The nanobody described here covers a patch of adenosylmethionine-8-amino-7-oxononanoate aminotransferase from Planctomycetota, where a short, methionine-rich helix lies beside strands and loops bearing both hydrophobic and acidic side chains. Everything said about binding, structures and outcomes alike, comes from computational prediction rather than measurement.

The target sequence, which may represent a single domain, is: MAAKITGSVVDISPSGDLITDLTAERLVGIGHSEETKIVVDDEFETFGIYGPEHQQPEMTLIAILEDGQPLRLHLVSDSASMMLGVKKGAPVQVH

The starting nanobody, the first lead, is: EVQLQASGGGLVQPGGSLRLSCAASGIIFSIFWMSWYRQAPGKQREVVATINTGGRTNYQDSVEGRFTISRDMAKNTVYLQMNSLKPEDTAVYFCNAHNLDNPELNYWGQGTQVTVSS

Residues are numbered sequentially along each chain, not by an antibody scheme. Every variant is made from the current lead and compared with it.

The first variant, Asn96Tyr, replaces a CDR3 residue that only grazes the target's Met59. It is predicted to be a poorer binder than the starting design. No reliable bound arrangement emerges, perhaps because the site has too little room for an aromatic ring.

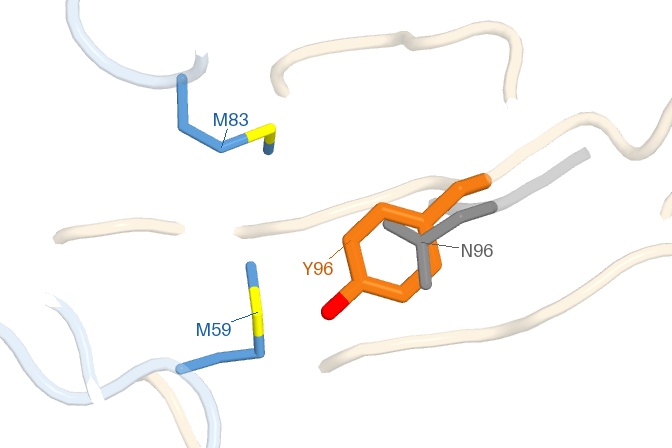
Asn96Tyr near target Met59 and Met83, with the old side chain in gray, the new one in orange and target residues in blue. The close-ups each come from a single predicted structure, whose polar contacts are dashed; the description keeps to bonds found in a majority of the models.

Asn106Asp alters another CDR3 residue, which lies in marginal contact with the target's Glu58 and Met59. Predicted engagement of the target is reduced. The complex cannot be modelled with confidence, so repulsion between the new carboxylate and Glu58 is only a possible contributor.

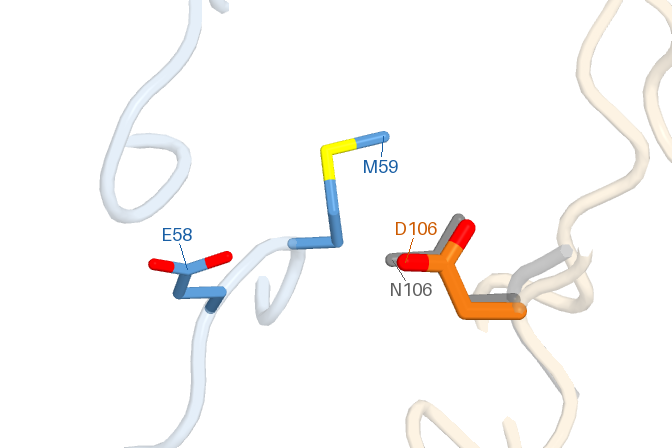
Asn106Asp beside target Glu58 and Met59.

Ser35Leu/Asn96Trp enlarges two residues that brush the target, Ser35 of CDR1 at Met83 and Asn96 at Met59. This variant is expected to associate less readily than the current lead. Its placement is uncertain; crowding would fit the earlier result at position 96, but the two substitutions cannot be separated.

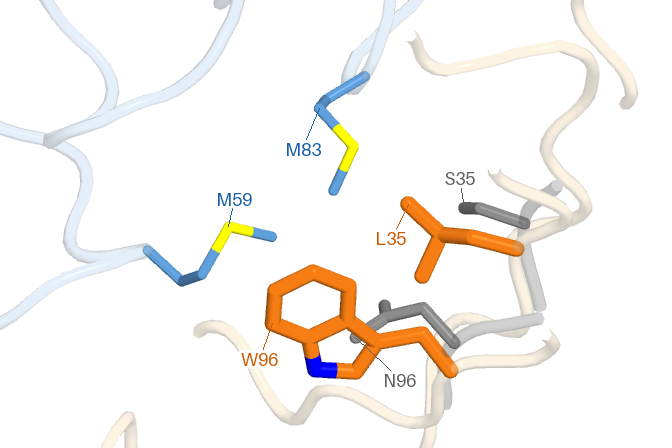
Ser35Leu/Asn96Trp with target Met59 and Met83.

Leu100Lys/Asn106Gly replaces a CDR3 leucine resting against the target's Phe44 and Leu84 and removes the side chain near Glu58 and Met59. The prediction is for a far poorer binder, with no dependable docked structure. A charge among hydrophobic residues is plausibly costly, and glycine may also loosen the loop.

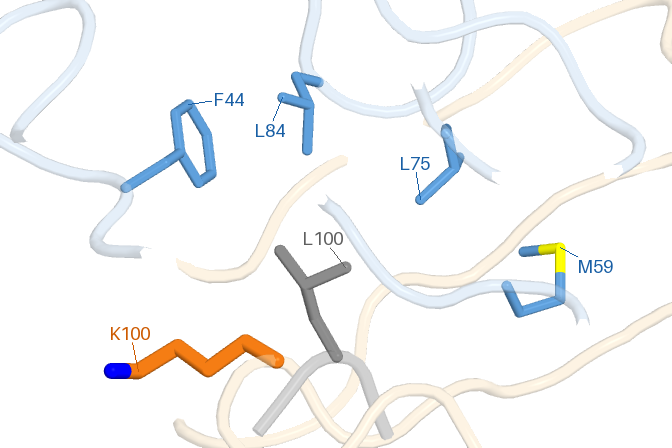
Leu100Lys among target Phe44, Met59, Leu75 and Leu84.

Asn106Ala trims the same neighbor of the target's Glu58 and Met59 to a methyl group. Computed engagement is reduced. The alanine keeps no consistent contact, although the binder's His98 now reaches target Met83. Since every variant lacking Asn106 fares worse, the asparagine may support the shape of CDR3, a role its sparse contacts would not reveal.

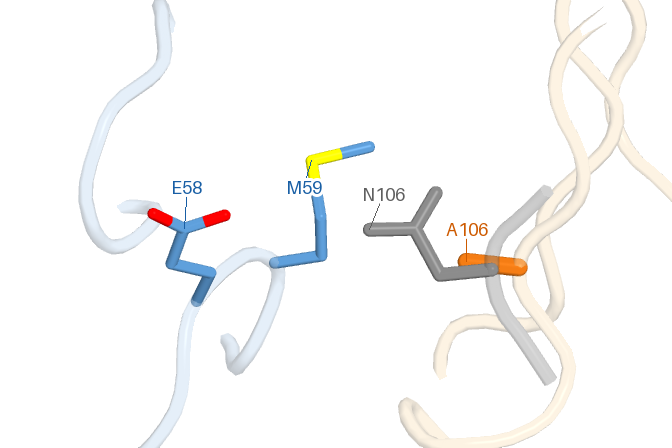
Asn106Ala beside target Glu58 and Met59.

Trp33Tyr changes a CDR1 ring that lies across the target's Phe44, Met83 and Leu84. The variant is predicted to associate about as readily as the current lead, which is retained. Tyrosine keeps only Met83, and the binder's Val47 loses its own contact with that residue. New contacts may compensate: binder Thr50 meets target Met82, and binder Asn58 hydrogen-bonds to the backbone of target Ser81.

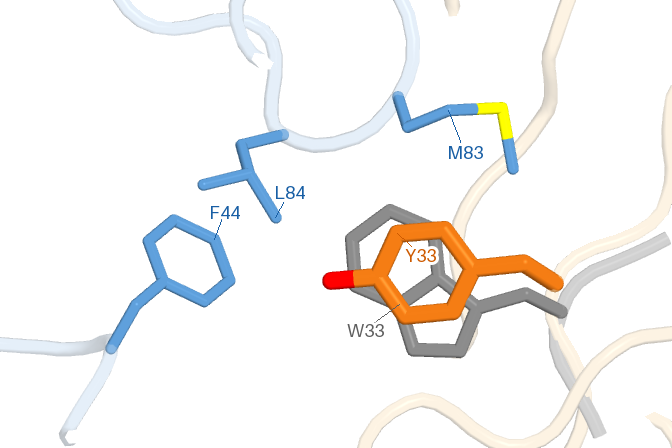
Trp33Tyr with target Phe44, Met83 and Leu84.

Thr53Ser/His98Tyr pairs a CDR2 position that has no persistent target contact with a CDR3 histidine that leans on the target's Met59 and hydrogen-bonds to its backbone. It is predicted to be a better binder and becomes the current lead. Tyr98 preserves both interactions, and the binder's Pro103 gains contact with Met59. The larger ring may suit the methionine better, but although Ser53 stays clear of the target, neither substitution is tested alone.

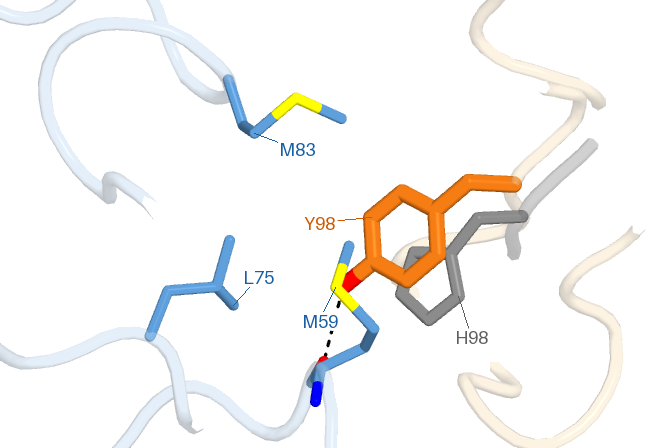
His98Tyr with target Met59, Leu75 and Met83.

Pro103Thr removes the CDR3 proline that now sits against the target's Met59. Modelled engagement falls below that of the current lead. Threonine makes only glancing contact with the methionine, suggesting that proline supplies a useful nonpolar surface and perhaps a restraint on the loop.

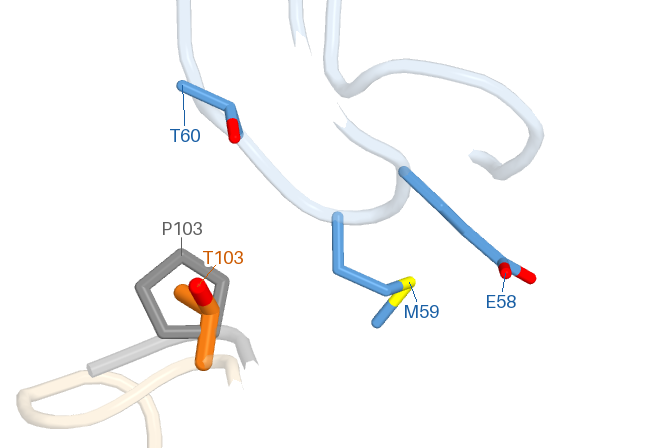
Pro103Thr near target Glu58, Met59 and Thr60.

Arg56Trp/Tyr98Thr replaces the tyrosine at the target's Met59 together with a CDR2 arginine that forms a salt bridge to target Glu43 and a hydrogen bond to the Leu84 backbone. The variant is expected to associate less readily. Trp56 finds no stable partner, and Thr98 touches Met59 without the hydrogen bond. The binder's Asn58 also loses target Gly85, and its Leu100 loses Phe44 and Leu84, so removing two polar anchors appears to unsettle the wider interface.

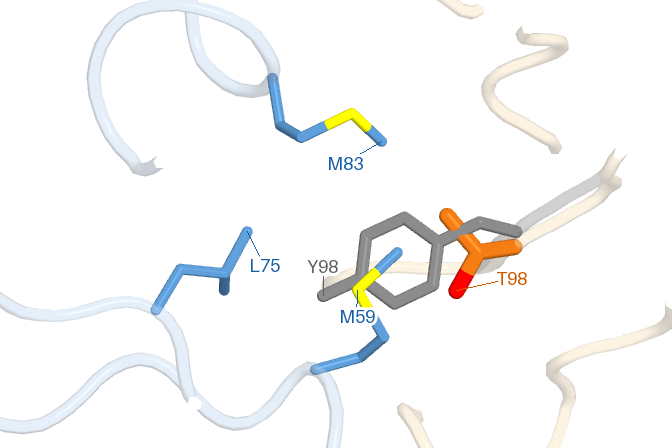
Tyr98Thr with target Met59, Leu75 and Met83.

Ser35Val returns to the serine at the edge of the target's Met83. This is predicted to be a better binder, and the substitution is carried forward. Valine settles against Met83, while the binder's Asn52 gains a hydrogen bond to target Glu43 and its Arg56 meets Phe44. A compact hydrophobic group probably fills a small gap; the earlier leucine may have been too large, or its effect masked by Asn96Trp.

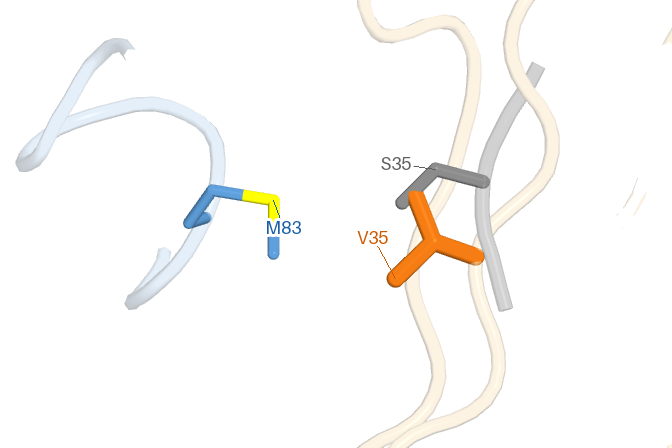
Ser35Val beside target Met83.

Thr50Ala/Tyr98Arg changes two residues adjoining the target's Met83, of which Tyr98 also holds Met59. Predicted engagement is greatly reduced, and no trustworthy complex is obtained. Shortening Thr50 of CDR2 could leave a cavity, while arginine brings charge between two methionines; either or both may be responsible.

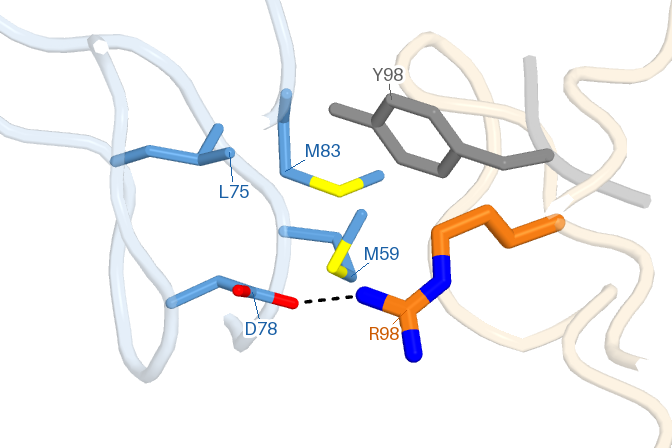
Tyr98Arg among target Met59, Leu75, Asp78 and Met83.

Asn52Ser shortens the CDR2 residue that now hydrogen-bonds to the target's Glu43. The variant is computed to associate far less readily than the current lead. Serine makes no lasting contact, and the binder's Arg56 loses target Phe44. The amide apparently has the reach needed for Glu43 and may also help to position the arginine.

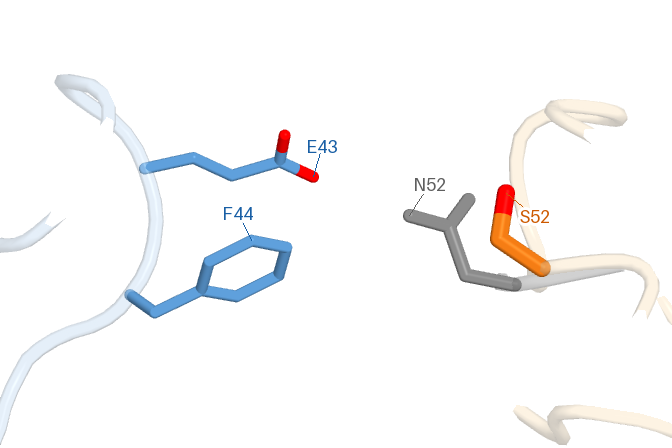
Asn52Ser near target Glu43 and Phe44.

Leu100Phe places a ring where leucine, in the current lead, contacts the target's Phe44. The prediction is for a far better binder, which takes over as the current lead. Phenylalanine retains Phe44 and extends to target Leu61. Its broad, rigid face probably spans these two hydrophobic strand residues in a way that leucine cannot.

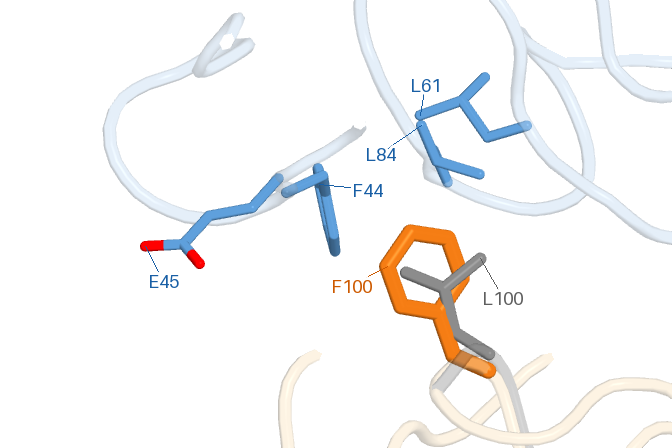
Leu100Phe with target Phe44, Glu45, Leu61 and Leu84.

Arg56Leu/Asn58Thr alters two CDR2 residues. Arg56 by now forms salt bridges with the target's Asp41 and Glu43, lies along Phe44 and hydrogen-bonds to the Gly85 backbone; Asn58 bonds to the backbone of target Met82 and touches Gly85. Modelled engagement drops sharply. Thr58 reproduces the asparagine's contacts, but Leu56 holds none, and the bond from binder Asn52 to Glu43 disappears. Loss of the arginine is the likelier cause, although it is never replaced alone.

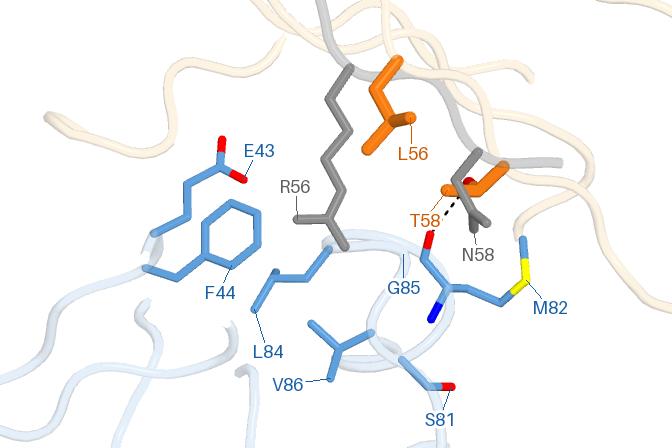
Arg56Leu/Asn58Thr with target Glu43, Phe44, Ser81, Met82, Leu84, Gly85 and Val86.

Trp33Phe/Asn58Tyr exchanges the tryptophan over the target's Phe44, Met83 and Leu84 and the asparagine at Met82 and Gly85. The variant is predicted to associate less readily. Phe33 gives up Met83, and Tyr58 touches Leu84 and Gly85 while its hydrogen bond moves to the Leu84 backbone. Binder Phe100 gains Leu84, but Thr50, Asn52 and Arg56 lose target Met83, Glu43 and Phe44, respectively. The pair seems to shift the interface toward Leu84 at the expense of its neighbors.

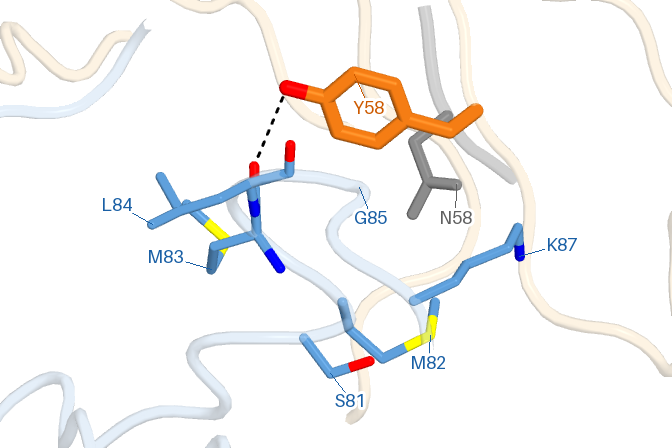
Asn58Tyr near target Ser81, Met82, Met83, Leu84, Gly85 and Lys87.

Phe100Met substitutes a flexible chain for the ring bridging the target's Phe44 and Leu61. It is predicted to be a far poorer binder. Methionine keeps Leu61 but loses Phe44. As leucine also reaches only one of the pair, hydrophobicity alone seems insufficient here.

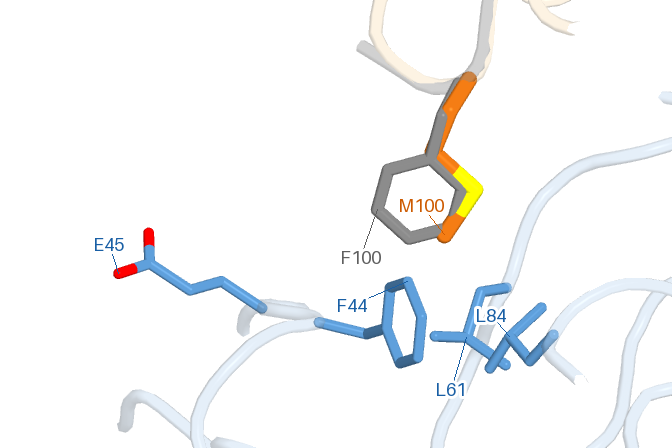
Phe100Met with target Phe44, Glu45, Leu61 and Leu84.

The best design overall carries Ser35Val/Thr53Ser/His98Tyr/Leu100Phe. It is predicted to bind far better than the starting nanobody, and its interface is modelled with confidence.

Its sequence is: EVQLQASGGGLVQPGGSLRLSCAASGIIFSIFWMVWYRQAPGKQREVVATINSGGRTNYQDSVEGRFTISRDMAKNTVYLQMNSLKPEDTAVYFCNAYNFDNPELNYWGQGTQVTVSS

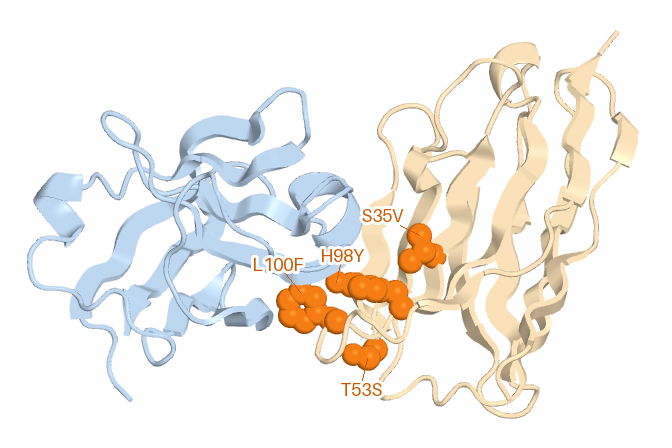
The final complex, with the target in pale blue, the binder in pale orange and side chains that differ from the start as orange spheres.

The predictions favor a binder that covers this target's hydrophobic center with closely fitted side chains. Phenylalanine at position 100 spans target Phe44 and Leu61, and a compact valine at 35 joins binder Trp33, Val47 and Thr50 around target Met83; tyrosine at 33 is a comparable alternative in the starting design. Target Met59 is best served by binder Pro103 and by an aromatic residue at 98 that can hydrogen-bond to its backbone. At the polar rim, the models favor Arg56 against target Asp41 and Glu43 and Asn52 reaching Glu43, with Asn58 bonded to the Met82 backbone and framework Tyr37 to target Asp78 throughout the final model's polar network.

The predictions argue against large rings at binder position 96, replacement of Asn106 or Pro103, a shorter side chain at 52 and methionine at 100. On the less direct evidence of paired substitutions, they also disfavor charge at 98 or 100 and a hydrophobic residue in place of Arg56.